# Fitting a nanobody to rat prostate and testis expressed protein 14

A histidine, whose ring can both stack against other side chains and form hydrogen bonds, is the landmark of this site on rat prostate and testis expressed protein 14. It lies on one of the target's strands, which also present a patch of hydrophobic side chains and some acidic ones.

Target sequence: LRCLECDMLNSDGICEKGNSTCEAKEDQECGILVVSQGVDILFGMQDCSSHCLNKTFHHYNLTLDFTCCHDQSLCNEF

Starting nanobody (VHH): QVQLVESGGGMVQPGGSLRLSCAASGFTFLILYMSWVRRAPGKGPEWVSTISVFFGKTNYADSVKGRFTISRDNAKNTLYLQMNSLKPEDTALYYCAAPTAETLRYHWGQGTQVTVSS

All structures and binding outcomes here are computational estimates, and none has been measured. Residues are numbered sequentially along each chain, not by an antibody scheme. Every mutation is in the binder, and each variant is built on and compared with the parent, the best design so far.

## Ser52→Asn and Pro99→Leu

Neither Ser52 in CDR2 nor Pro99 in CDR3 has a steady contact with the target. What is the predicted effect of these mutations on binding?

Negative. Asn52 only grazes target Met45, and Leu99 finds no lasting partner. CDR1 shifts: binder Thr28 and Leu30 gain backbone hydrogen bonds to target His59 and Thr28 meets target Tyr60, but binder Phe27 and Phe29 lose their packing. Removing a rigid proline may disturb the loops, though the pair does not isolate either mutation.

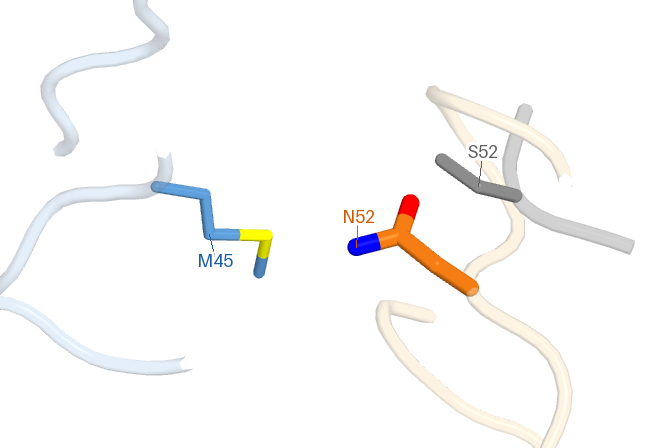
Ser52→Asn beside target Met45, with the old side chain gray, the new one orange and the target's residues blue. Each close-up shows one of several predicted models, with close polar atoms joined by dashes; the discussion ignores those that don't recur across predictions.

## Phe54→Tyr

Phe54 in CDR2 nestles among target Leu33, Phe57, Leu64 and Phe66, with a backbone hydrogen bond to target Ser49. Might the tyrosine variant be expected to bind more poorly?

Yes, far poorer binding is expected. No reliable placement on the target emerges. A hydroxyl can be costly to bury, but there are no trustworthy contacts to explain the result in this parent.

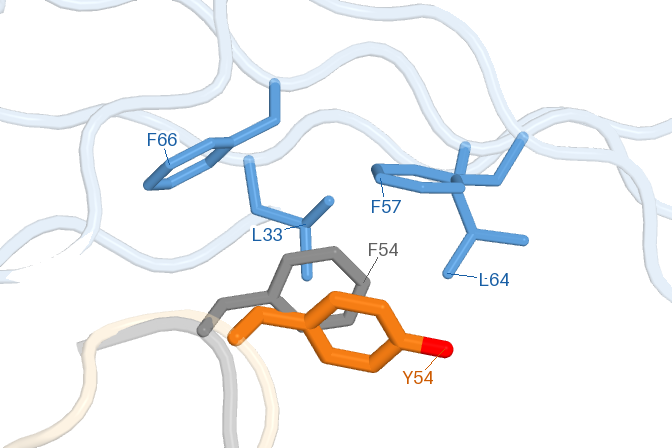
Phe54→Tyr with target Leu33, Phe57, Leu64 and Phe66.

## Phe27→Leu

Phe27 in CDR1 rests against target His59. How would you characterise the effect of leucine here?

Neutral: predicted binding is about the same, and the parent stays. Leu27 keeps the contact with target His59, which suggests that this position does not need an aromatic ring.

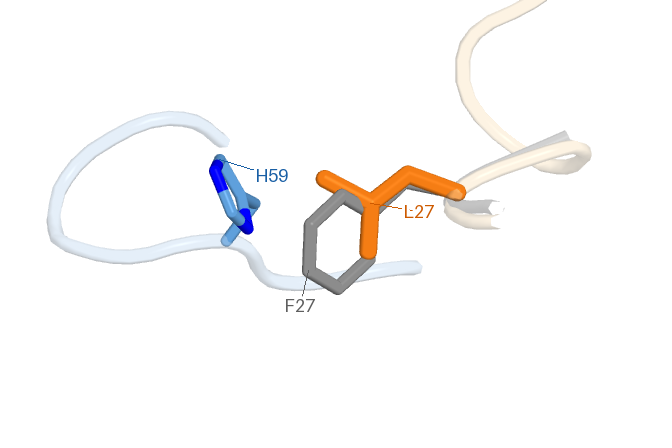
Phe27→Leu beside target His59.

## Phe27→Ser and Phe29→Tyr

Both CDR1 phenylalanines touch target His59, and Phe29 also meets target Phe57. What does this pair do to predicted binding?

Very little, so it is not kept. Ser27 only brushes target His59, while Tyr29 preserves the ring's contacts and adds a hydrogen bond to that histidine. Binder Leu32 also reaches target Met45. A loss at one position may offset a gain at the other.

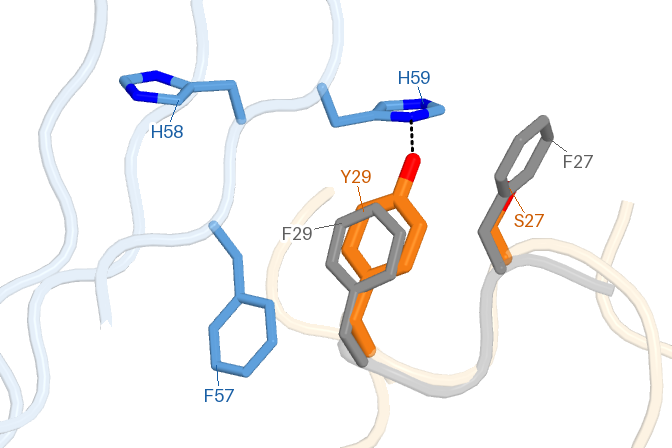
Phe27→Ser and Phe29→Tyr with target Phe57, His58 and His59.

## Phe29→Ser

The ring of binder Phe29 lies against target Phe57 and His59. Should we expect poorer binding with serine in its place?

Yes, the predicted loss is large. The binder no longer settles into a dependable position. Serine is probably too small and polar to replace a ring that spans both target side chains.

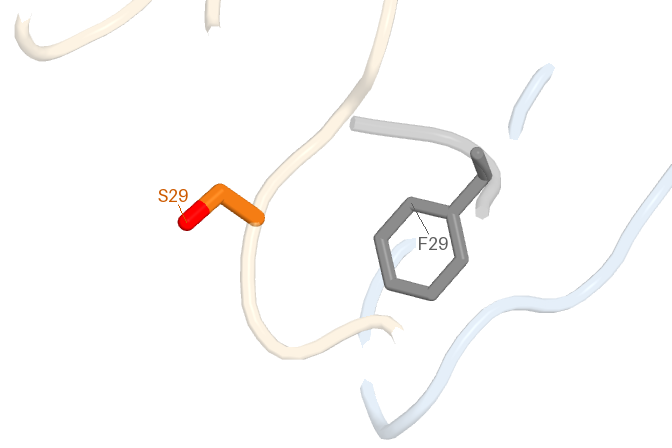
Phe29→Ser, with the old binder laid onto the new pose and no target residue near enough to draw.

## Phe29→Asn and Leu30→Ser

In CDR1, Phe29 contacts target Phe57 and His59, and Leu30 leans on the same histidine. How would you describe the effect of replacing both?

Strongly unfavourable: predicted binding falls steeply. The modelled complex is too uncertain to read contacts from. Two smaller, polar residues likely strip CDR1 of useful hydrophobic surface, although their shares of the loss cannot be separated here.

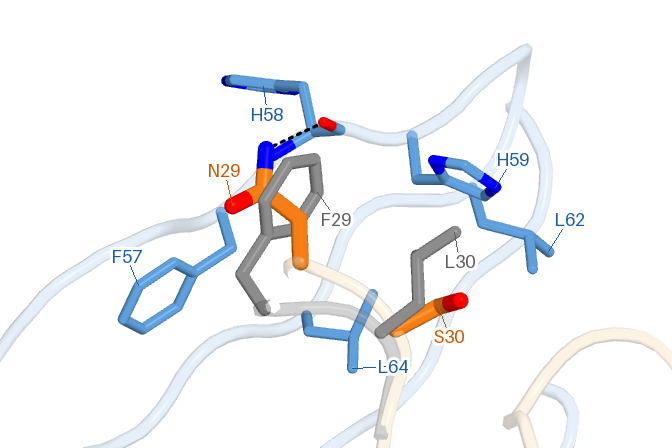
Phe29→Asn and Leu30→Ser with target Phe57, His58, His59, Leu62 and Leu64.

## Phe29→Tyr

This mutation adds a hydroxyl to the CDR1 ring that touches target Phe57 and His59. What is its predicted effect?

Positive, and this variant becomes the parent. Tyr29 retains both contacts and hydrogen-bonds to target His59, plausibly gaining a polar interaction at no cost in packing. Since the same mutation brings no net gain alongside Phe27→Ser, that serine appears to carry a penalty.

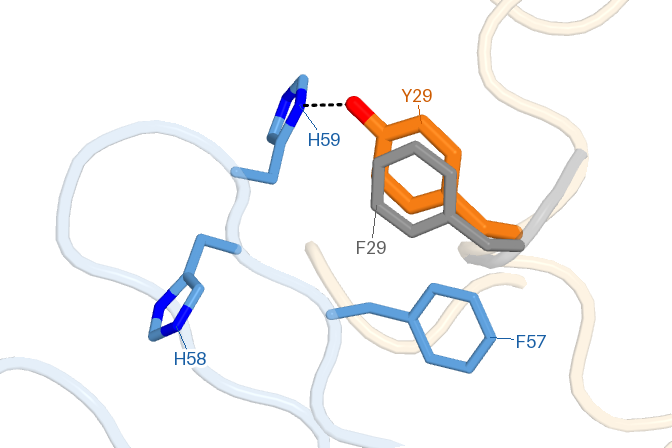
Phe29→Tyr with target Phe57, His58 and His59.

## Glu102→Tyr

In this parent, Glu102 in CDR3 only skims target His59 and Leu62. Might a tyrosine here be expected to weaken binding?

Yes, weaker binding is expected. Tyr102 lies against target His59, Tyr60 and Leu62, but neighbouring binder Ala101 loses target Val35. The bulky ring may pull CDR3 out of position, so added contacts at one residue need not improve the whole interface.

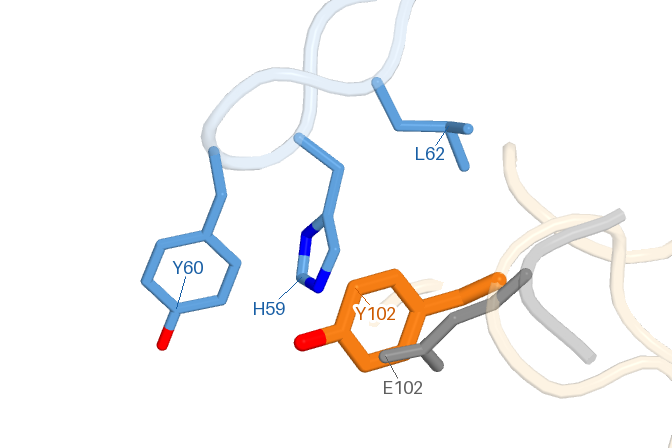
Glu102→Tyr with target His59, Tyr60 and Leu62.

## Lys57→Arg

Lys57 in CDR2 forms a salt bridge with target Glu5. How would you characterise the change to arginine?

Favourable: predicted binding improves, and Arg57 joins Tyr29 in the parent. Arginine keeps the bridge to target Glu5 and adds one to target Asp47. Its broad guanidinium group seems better able to span both carboxylates than lysine's single amine.

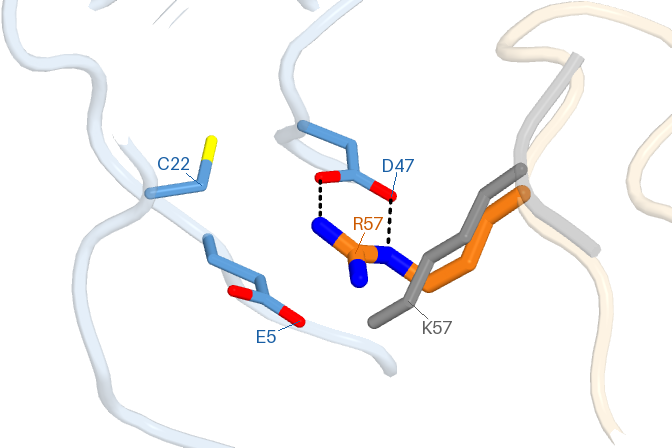
Lys57→Arg with target Glu5, Cys22 and Asp47.

## Tyr33→Leu and Phe54→Leu

The parent's Tyr33 in CDR1 rests on target Met45, while its Phe54 sits among target Leu33, Phe57, Leu64 and Phe66. What is the predicted effect of two leucines?

Strongly negative. The binder's new Leu33 makes no steady contact. Its Leu54 keeps target Leu33, Phe66 and the backbone bond to Ser49, but loses target Phe57 and Leu64. Binder Ala101 also parts from target Val35. Leucine may underfill the hydrophobic patch, though either mutation could contribute.

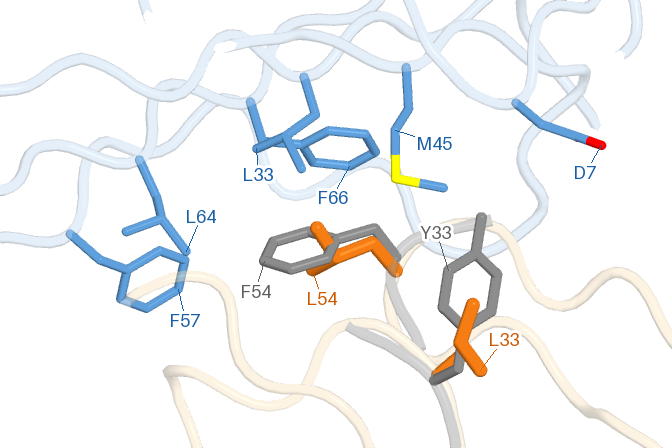
Tyr33→Leu and Phe54→Leu with target Asp7, Leu33, Met45, Phe57, Leu64 and Phe66.

## Phe54→Tyr revisited

Binder Phe54 still touches target Leu33, Phe57, Leu64 and Phe66, but the parent now carries Tyr29 and Arg57. Might the tyrosine variant be expected to bind more poorly?

No; predicted binding is similar, and the parent is unchanged. Tyr54 keeps all those contacts and the backbone bond to target Ser49. Perhaps the added polar interactions elsewhere steady the complex enough to accommodate it. A mutation's effect can depend heavily on its parent.

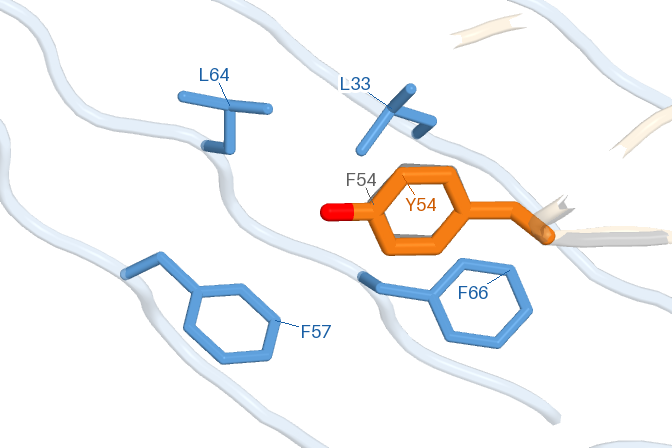
Phe54→Tyr among target Leu33, Phe57, Leu64 and Phe66.

## Phe54→Ile

Isoleucine replaces the flat CDR2 ring that meets target Leu33, Phe57, Leu64 and Phe66. How is binding likely to respond?

Very unfavourably: computed binding suffers greatly. No convincing arrangement of the complex is found. Hydrophobicity alone appears insufficient, as a shorter, β-branched side chain probably cannot match the ring's reach and shape.

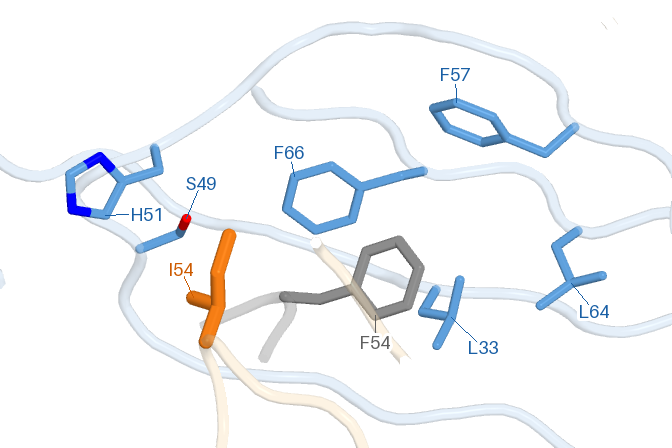
Phe54→Ile with target Leu33, Ser49, His51, Phe57, Leu64 and Phe66.

## Phe55→Ile and Arg57→Tyr

In CDR2, Phe55 covers target Gly31, Ile32, Met45, Gln46, Asp47, Ser49 and Phe66, and Arg57 pairs with target Glu5 and Asp47. What is the predicted effect of changing both?

Sharply negative. The binder's position becomes too uncertain to interpret. The pair removes a broadly engaged ring and a complementary charge, and either loss might account for the result.

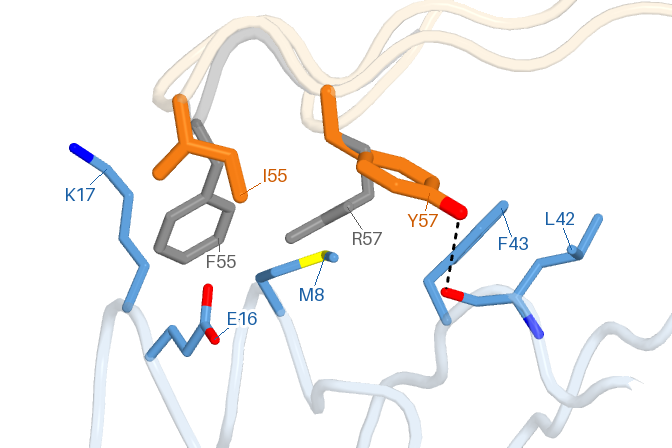
Phe55→Ile and Arg57→Tyr, with the old binder laid onto the new pose, near target Met8, Glu16, Lys17, Leu42 and Phe43.

## Leu30→Ser

Leu30 in CDR1 leans on target His59. Would you expect the serine variant to bind less well?

Yes, much poorer binding is predicted. Even with binder Tyr29 present, no credible pose results. Leucine may help shield the histidine from water or hold CDR1 in shape, roles that a small polar residue would fill badly.

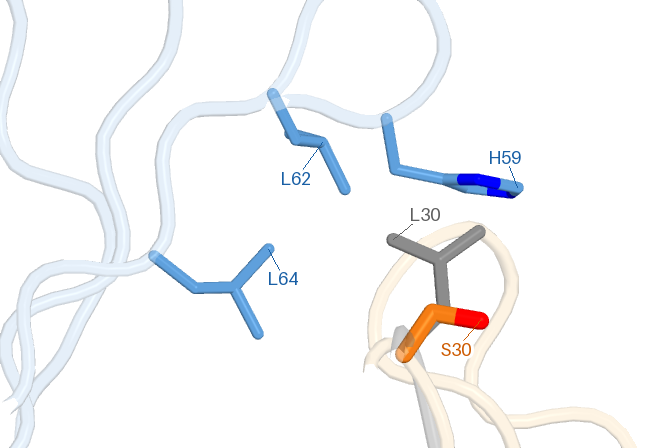
Leu30→Ser with target His59, Leu62 and Leu64.

## Val53→Leu

Val53 in CDR2 makes only glancing contact with target His51. How would you characterise the effect of a longer side chain?

Neutral: modelled binding is essentially unaltered, so valine stays. Leu53 is just as loosely engaged. Binder framework residue Asn74 gains packing against target His51, while binder Tyr33 loses target Met45, and these shifts may cancel.

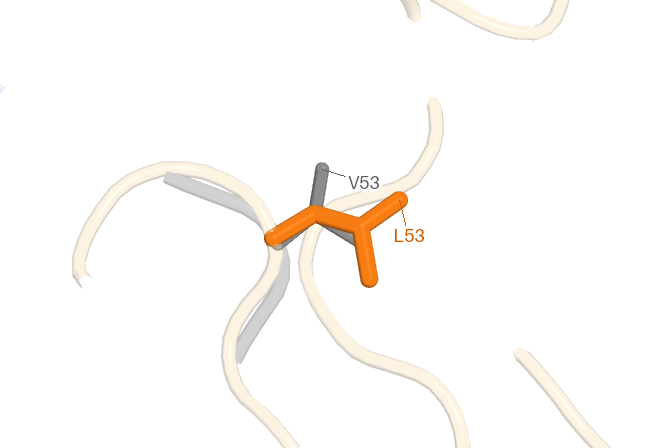
Val53→Leu, with no target residue close enough to draw.

## Ser52→Asn and Phe54→Tyr

In CDR2, Ser52 has no steady partner, while Phe54 contacts target Leu33, Phe57, Leu64 and Phe66. What is the pair's predicted effect?

Positive, and both mutations pass into the parent. Asn52 grazes target Met45, and Tyr54 loses target Leu64 but keeps the other contacts, including the backbone bond to target Ser49. Tyr54 alone is neutral in the same parent, so the gain seems to need Asn52, by itself or with the tyrosine. The contacts do not explain why.

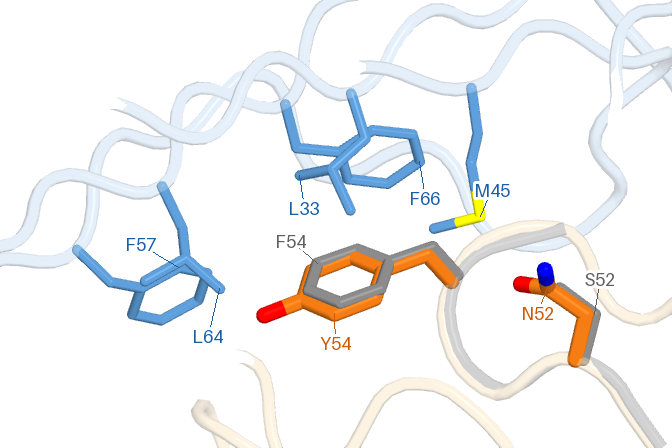
Ser52→Asn and Phe54→Tyr with target Leu33, Met45, Phe57, Leu64 and Phe66.

## Glu102→Val and Thr103→Asn

In CDR3, Glu102 brushes target His59 and Leu62, and Thr103 has no lasting contact. Might this variant be expected to bind more poorly?

Yes, poorer binding is expected. Val102 only skims target Leu62, Asn103 stays unengaged, and binder Ala101 loses target Val35 and Leu64. One or both mutations may reshape the loop that presents the alanine.

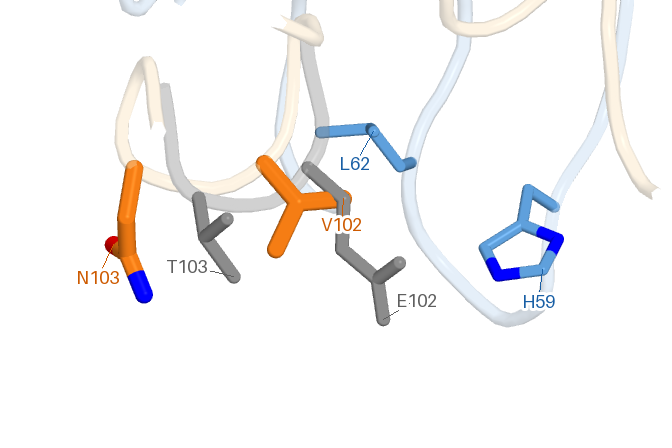
Glu102→Val and Thr103→Asn with target His59 and Leu62.

## Tyr33→Arg and Asn52→Met

Tyr33 in CDR1 rests on target Met45, which Asn52 in CDR2 touches lightly. How would you describe the effect of this pair?

Neutral: predicted binding hardly moves, and the parent is retained. Arg33 has no steady contact, and Met52 grazes target Met45. Binder Val53 gains a backbone hydrogen bond to target His51, while binder Phe55 loses target Ile32. The Tyr33 contact seems dispensable, at least in this combination.

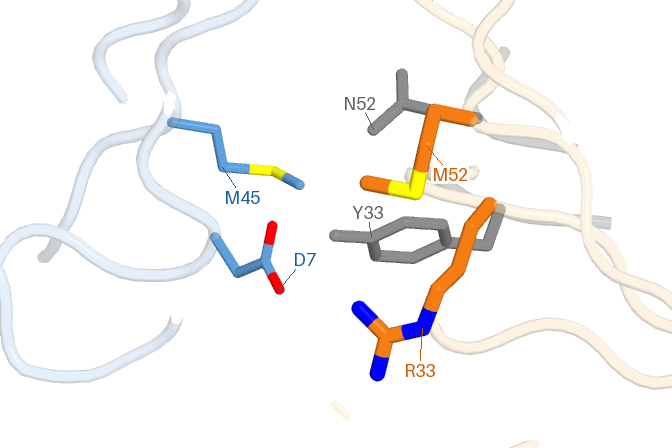
Tyr33→Arg and Asn52→Met with target Asp7 and Met45.

## Glu102→Val

Here binder Glu102, lightly touching target His59 and Leu62, changes on its own. What is the predicted effect on binding?

Negative, so glutamate stays. Val102 keeps both light contacts, but CDR2 shifts. Binder Phe55 loses its contact with target Ser49 and its backbone bond to target Ser50, and binder Arg57 loses its packing against target Asp47. In exchange, Phe55 reaches target Leu33 and binder Gly56 gains a backbone hydrogen bond to target His51. The cost may be indirect, arising from how the whole binder sits.

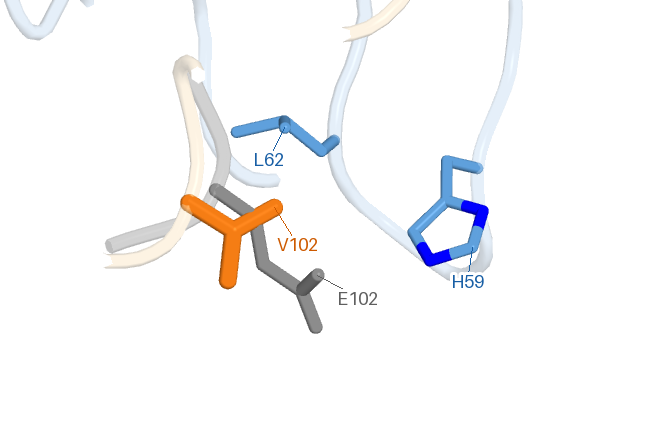
Glu102→Val with target His59 and Leu62.

## The resulting design

The best design carries Phe29→Tyr, Ser52→Asn, Phe54→Tyr and Lys57→Arg. It is predicted to bind far better than the starting nanobody, with moderate confidence in the modelled interface.

Final sequence: QVQLVESGGGMVQPGGSLRLSCAASGFTYLILYMSWVRRAPGKGPEWVSTINVYFGRTNYADSVKGRFTISRDNAKNTLYLQMNSLKPEDTALYYCAAPTAETLRYHWGQGTQVTVSS

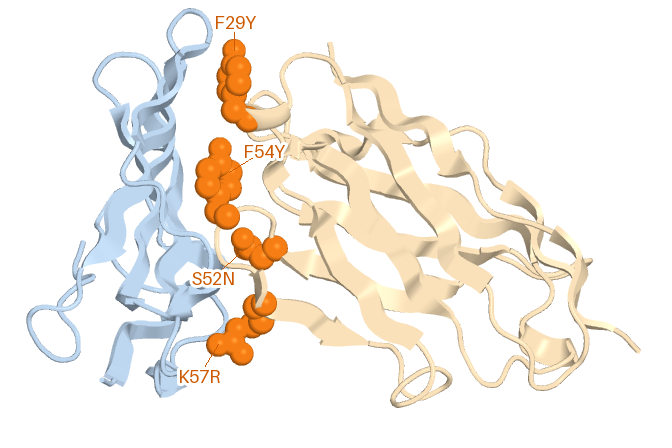
The whole final complex, with the target pale blue, the binder pale orange and the side chains that differ from the start as orange spheres.

## What this target wants from a binder

Around target His59, the predictions favour substantial, largely hydrophobic CDR1 side chains: phenylalanine or leucine at binder position 27, leucine at 30, and at 29 a tyrosine that both packs and hydrogen-bonds. Small polar replacements here are best avoided.

In CDR2, they favour an aromatic ring at 54 against target Leu33, Phe57 and Phe66, with tyrosine doing best alongside binder Asn52, Tyr29 and Arg57. Arginine at 57 suits target Glu5 and Asp47. The broad contacts of binder Phe55 argue for keeping it, although it is never changed alone. Every variant with an aliphatic residue at 54 or 55 is predicted to bind much more poorly.

In CDR3, binder Ala101 meets target Val35 and Leu64, and binder Leu104 meets target Phe43. The predictions favour leaving this loop as it is, including glutamate over valine or tyrosine at 102, where replacements disturb contacts elsewhere in the interface.